Student: The target is a DUF4192 domain-containing protein from Mycobacteriales: METGPAQERMEIATLIDDAREAAALKWGLAQRAAAPECSDRRELESILSAVVRVSSGEGLLASETAELALALDNVKVRDSALALAVSACADDAEQLWILLARNLPDPERANAAVLLGYSAYVRGDGPLAGIALGAALDSDPDHVLATLLDGALQSGLRPAAVRDLAITGYECAKKIGVRLPPPIEATGYR

The starting minibinder is: MKKRKKKFKKKKKKENKILEKLLKKFEKLLQKFKKGGDSDSETKELIKIIKDMLKLTGVVEKFPKK

Computed backbone of the complex, before any changes:
């Protein structure tokens, strides 16, 4: 069935708004239930599960796309996802970012576009990195990571230098308690 | 009116001032890097500033509340 991109983005935007309202209610109840519950682990695991599904050629439902947007809205989860760019699943993770950047409304698109930009930057694809970081800034002009990475790219900071941010991603995932696919050696741009 | 939005916006504004200062430092160091080439020292400092700004934006306002 053909669905217009604008219509699909509106459906996803509605699903995102509904999920945020539900999460806000759940957060209030958790505070009253005494012990705070951290959903960081579940959100990062949902990102990893989505990467696996993309690697098998599956698409994403609008509801799944909305939930992943909210997971990336958690900065700890988004920063952990930086690590995927240097991992064994880097190509599959990049495919996930492309799908999300294509289908998400603004401003939620910005986090997916930044992750795409970082992945492209790390592997040495400057043109794609520039396009993706530009898309992130179009979606959210105040996006901090997109601003920094775009500045680094325009100034010629080498991919090997920005690869170091993936270490921060692994550290963040460790604090959440989620084991990410291990890093692999960067080859082909020496 | 959305009272939670207003309180969240005030905290974001204060952190934006700190981020603005760090961004200016980053931009100044980028200009020095561009003129001086690929100094390892300048590269490390640029990456450190990015990591510092990530930590600042990584303060999760939505989850840890007192």

How does it sit?

Tutor: Two binder helices cover a largely hydrophobic patch. From the first, Phe26 meets target Leu148, Leu30 meets Gly151 and Ser155, and Phe33 meets Leu157. From the second, Thr43, Ile47, Ile50, Met53, Leu54 and Thr57 lie along target Leu157, Ala161, Val162, Leu165, Leu148, Leu145 and Val144. Binder Lys51 forms a salt bridge with target Asp164.

All structures here, and every gain, loss or tie, are computed rather than measured. Each design is compared with the template, the best design so far.

Student: What happens with Leu23→Ser, Leu54→Phe and Lys65→Arg in the binder?

Tutor: The predicted effect is strongly negative. In the template, Leu23 grazes target Thr147 and Leu148, Leu54 rests on Leu145, and Lys65 makes no lasting contact. The mutant cannot be placed reliably, and the three mutations can't be judged separately here.

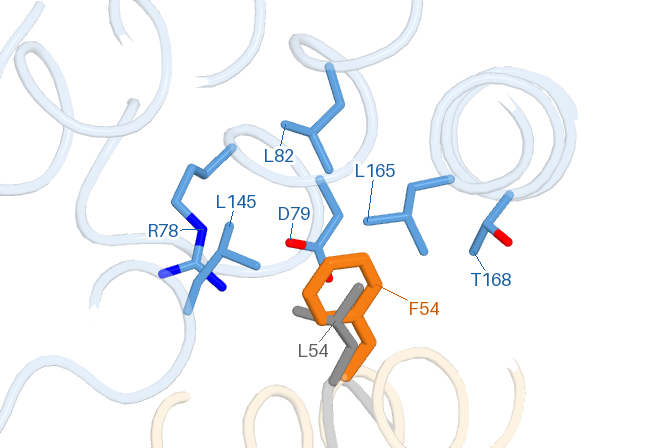
Leu54→Phe near target Leu82, Leu145 and Leu165, with the old side chain gray, the new one orange and target residues blue. Throughout, dashed lines are the polar contacts of just the one model drawn; the discussion ignores those that don't recur across predictions.

Student: And Leu23→Val, Leu30→Gln and Val60→Gln?

Tutor: The modelled interaction gets weaker, with no dependable binding mode. Val60 has no regular partner, but Leu30 covers target Gly151 and Ser155. A polar amide may suit that shallow surface poorly, though the other mutations could contribute.

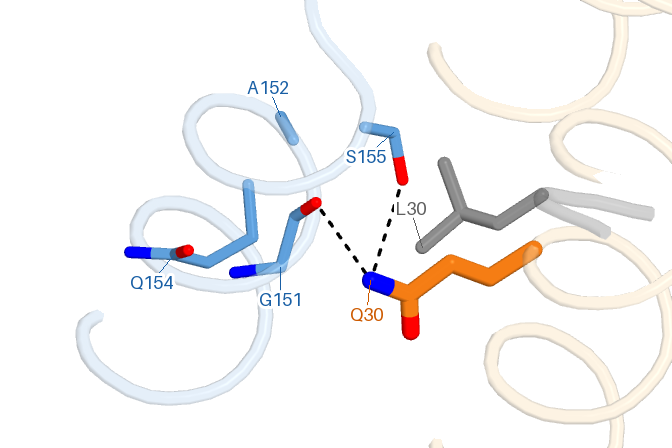
Leu30→Gln beside target Gly151, Ala152 and Ser155.

Student: What about Ile47→Phe alone?

Tutor: It has a large negative predicted effect. Ile47 fits against target Ala161 and Val162, whereas the mutant's position is uncertain. Both side chains are hydrophobic, so the ring's size or shape is the likely problem.

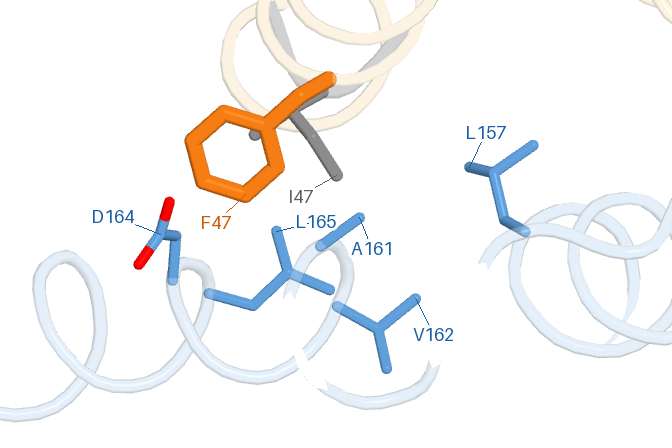
Ile47→Phe near target Leu157, Ala161 and Val162.

Student: How does Met53→Leu fare?

Tutor: The modelled interaction weakens. Met53 reaches target Val144 and Leu148, but leucine keeps only Leu148. The binder shifts: its Phe8 and Leu19 find target Pro107 and Val144, while Leu30 loses Ser155. Methionine's longer, flexible chain probably fits better.

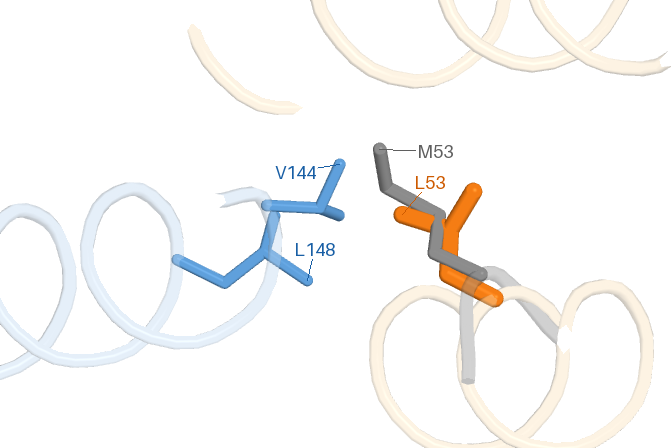
Met53→Leu beside target Val144 and Leu148.

Student: And Leu54→Phe by itself?

Tutor: The predicted effect is negative. Leucine's packing on target Leu145 gives way to an unreliable placement, suggesting that a ring fits badly. The drop is smaller than in the earlier triple mutant, so Leu23→Ser or Lys65→Arg probably adds to that loss.

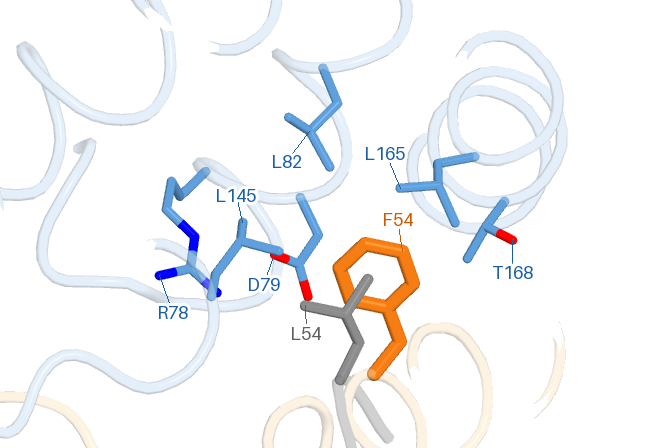
Leu54→Phe among target Asp79, Leu82, Leu145 and Leu165.

Student: What does Lys62→Glu do?

Tutor: The predicted effect is neutral. This loop lysine has no stable partner, while glutamate forms a salt bridge with target Lys76. An exposed ion pair may barely repay the cost of displacing water. The template keeps lysine.

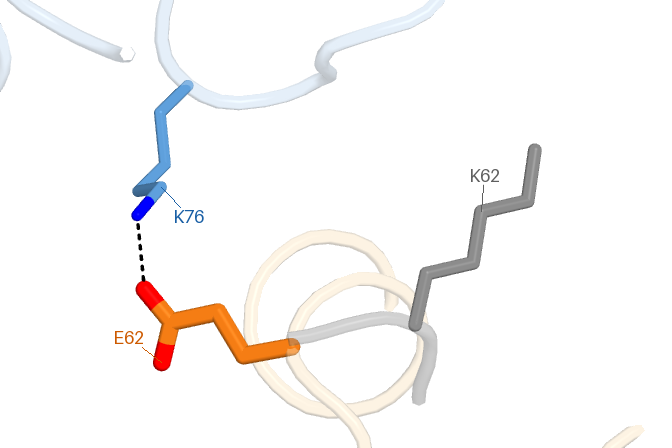
Lys62→Glu near target Lys76, with the old binder overlaid on the new pose.

Student: How about Arg4→His, Leu23→Phe and Phe26→Leu?

Tutor: The modelled interaction gets much weaker, and no trustworthy arrangement emerges. Arg4 makes no regular contact, but Leu23 skims target Leu148 and Phe26 presses on it. Moving the ring one helical turn may spoil that fit, although no mutation is isolated.

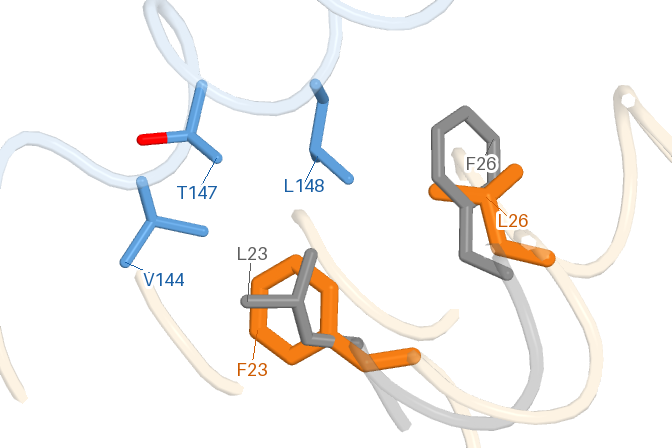
Leu23→Phe and Phe26→Leu near target Val144, Thr147 and Leu148.

Student: And Leu46→Ile?

Tutor: Here the predicted effect is positive. Leucine only brushes target Leu157, while isoleucine packs against it as the binder shifts. Branching closer to the backbone seems to put the same hydrophobic bulk in a more useful place. This design becomes the template.

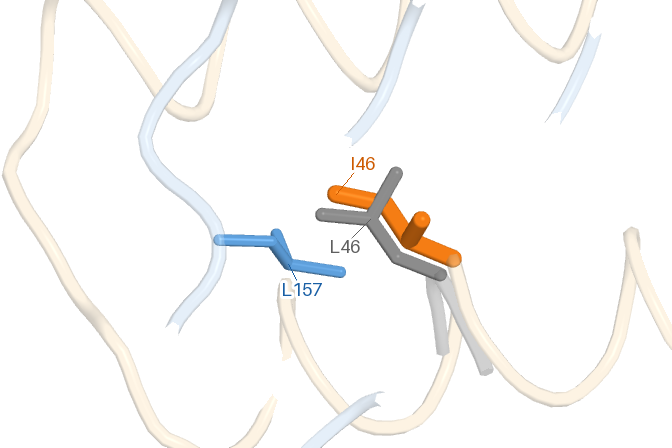
Leu46→Ile beside target Leu157.

Student: What follows from Arg4→Ile, Phe26→Val and Leu54→Tyr?

Tutor: A sharply weaker modelled interaction, with no clear placement. Position 4 is not a regular contact, but valine shrinks the side chain on target Leu148, and tyrosine brings another ring toward Leu145. Either could be responsible.

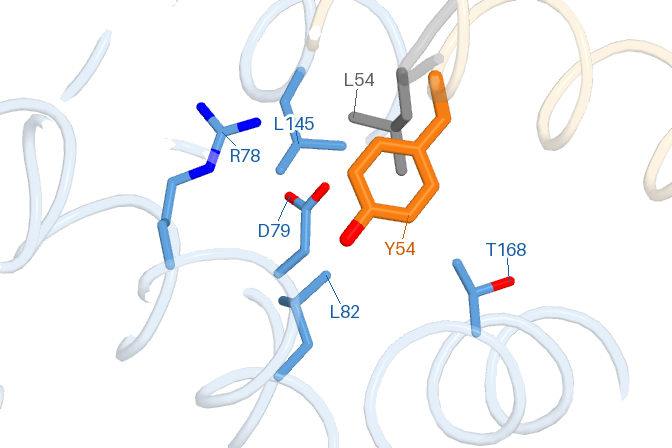
Leu54→Tyr near target Asp79, Leu82 and Leu145.

Student: What about Lys51→His?

Tutor: Its predicted effect is negative. In the current template, Lys51 lies against target Leu165. Histidine keeps that contact and adds packing and a hydrogen bond with Thr168, so the contacts don't explain the loss. Giving up positive charge near target Asp164 might matter.

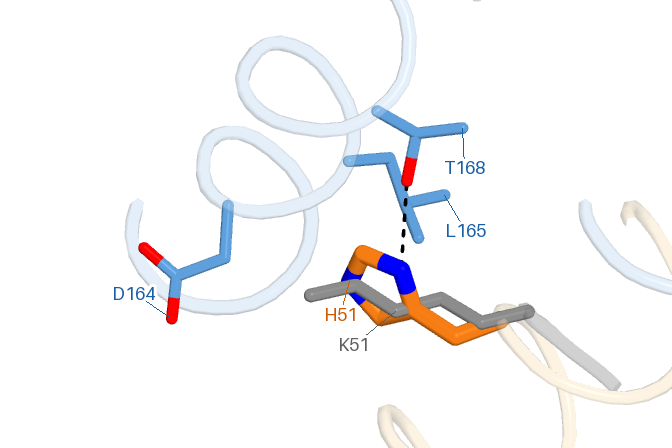
Lys51→His beside target Asp164, Leu165 and Thr168.

Student: And Phe26→Ser, Lys62→Pro and Lys66→Arg?

Tutor: The modelled interaction becomes far weaker. Serine hardly reaches target Leu148, proline loses a faint touch on Lys76, and position 66 stays unengaged. The binder moves, bringing its Leu23 onto target Val144 and Leu148 and its Met53 onto Leu145. Losing the phenyl ring is a plausible cause, but it isn't tested alone.

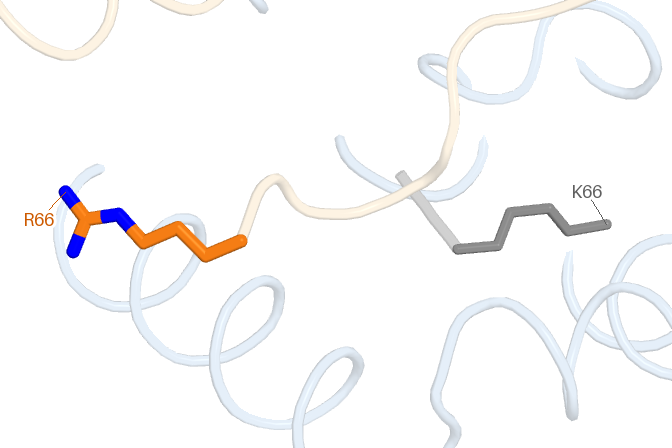
Lys66→Arg with the old binder overlaid on the new pose and no target residue near enough to draw.

Student: How do Lys51→Ala, Met53→Gln and Lys66→Ala fare?

Tutor: Together they have a negative predicted effect. Ala51 only skims target Leu165 and Thr168, Gln53 adds Val144 to the existing Leu148 contact, and position 66 remains free. With a shift, binder Phe33, Ile47 and Leu54 gain target Gly156, Leu157 and Asp79, respectively. Thinner packing at 51 and a polar group amid hydrophobic residues may outweigh those additions.

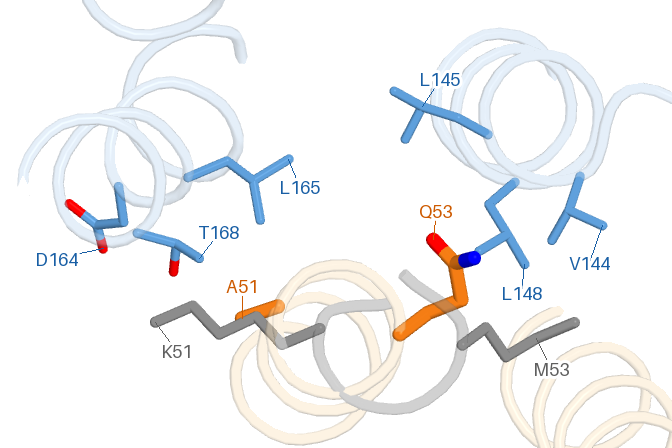
Met53→Gln and Lys51→Ala near target Val144, Leu148, Leu165 and Thr168.

Student: What does Lys34→Glu change?

Tutor: The modelled interaction stays about the same. Both side chains touch target Ser155, and glutamate adds a hydrogen bond, perhaps merely replacing one with water. The mutation isn't kept.

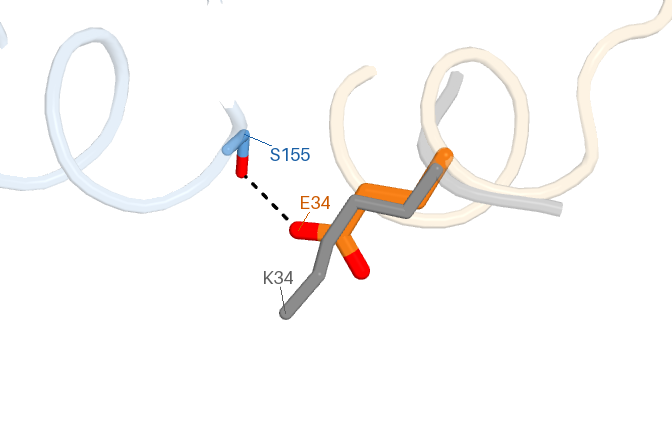
Lys34→Glu beside target Ser155.

Student: And Gly58→Arg?

Tutor: The modelled interaction gets stronger. Glycine scarcely meets target Val75, while arginine lies against Val75, Lys76, Asp79 and Cys172 and forms a salt bridge with Asp79. Its long chain apparently fills unused space while delivering a complementary charge. Arg58 joins Ile46 in the template.

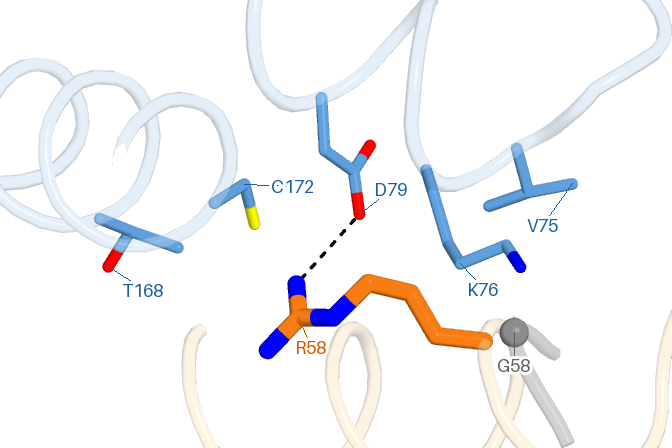
Gly58→Arg among target Val75, Lys76, Asp79 and Cys172.

Student: What about Phe33→Tyr, Ile47→Gln and Leu54→His?

Tutor: The predicted effect is heavily negative, and the binder's position becomes uncertain. Phe33 covers target Ser155, Gly156 and Leu157, Ile47 sits on Ala161 and Val162, and Leu54 on Leu145. All three become more polar, which probably suits this greasy surface poorly, though their shares are unknown.

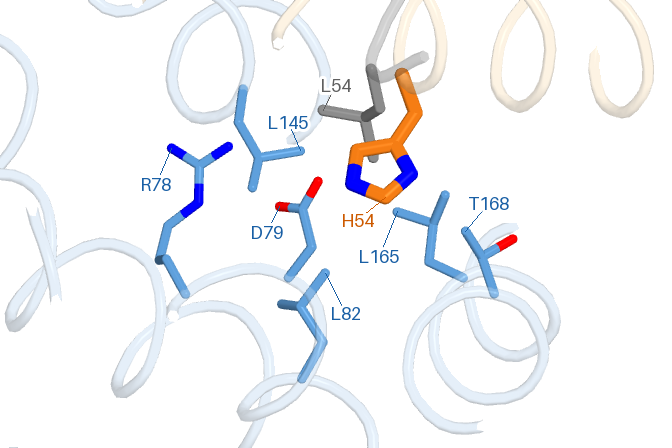
Leu54→His near target Asp79, Leu82 and Leu145.

Student: And Glu42→Ile, Leu56→Ile and Glu61→Gln?

Tutor: These give a positive predicted effect, and all enter the template. Positions 42 and 56 have no consistent target contact before or after. Glu61 touches target Val75, while glutamine also meets Asn74 and hydrogen-bonds to the backbone of Asp73. Its amide can donate a hydrogen bond, as charged glutamate cannot. That may explain the gain, but the isoleucines could help indirectly.

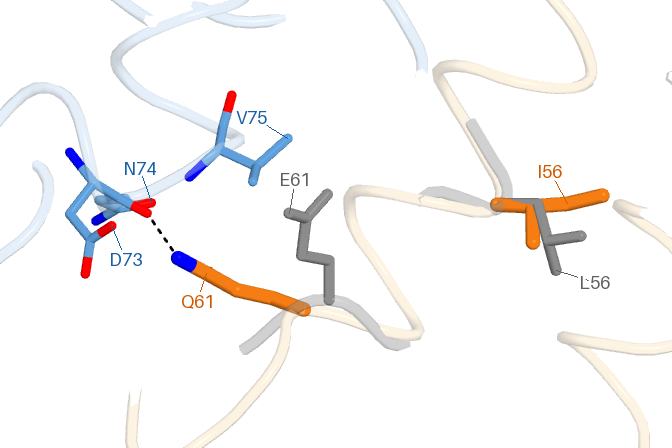
Glu61→Gln and Leu56→Ile, with target Asp73, Asn74 and Val75.

Student: Which design is best overall?

Tutor: That one, carrying Glu42→Ile, Leu46→Ile, Leu56→Ile, Gly58→Arg and Glu61→Gln. Its modelled interaction is much stronger than the starting design's, and its interface is predicted with confidence.

Its sequence is: MKKRKKKFKKKKKKENKILEKLLKKFEKLLQKFKKGGDSDSITKEIIKIIKDMLKITRVVQKFPKK

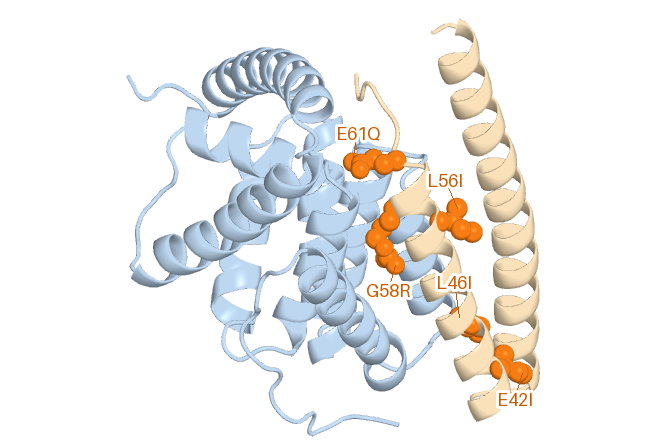
The final complex, with the target pale blue, the binder pale orange and side chains that differ from the start as orange spheres.

Student: So what does this target want from a binder?

Tutor: The predictions favor a closely fitted hydrophobic core. Binder Phe26, Ile50 and Met53 gather on target Leu148, Phe33 and Ile46 on Leu157, Ile47 on Ala161 and Val162, and Leu54 on Leu145. Leu30 and Thr57 extend the cover to target Gly151 and Val144. At the rim, they favor lysine at 51 near target Asp164, arginine at 58 reaching Asp79 and, less certainly, glutamine at 61 against the Asp73 backbone.

They disfavor rings at 47 and 54, leucine at 53 and histidine at 51. Shrinking Phe26 or making the core polar also looks costly, though that evidence comes from combined mutations. An extra polar contact, as at 34 or 62, need not help: the clearest predicted gains come from side chains that add well-fitted packing while leaving the existing core in place.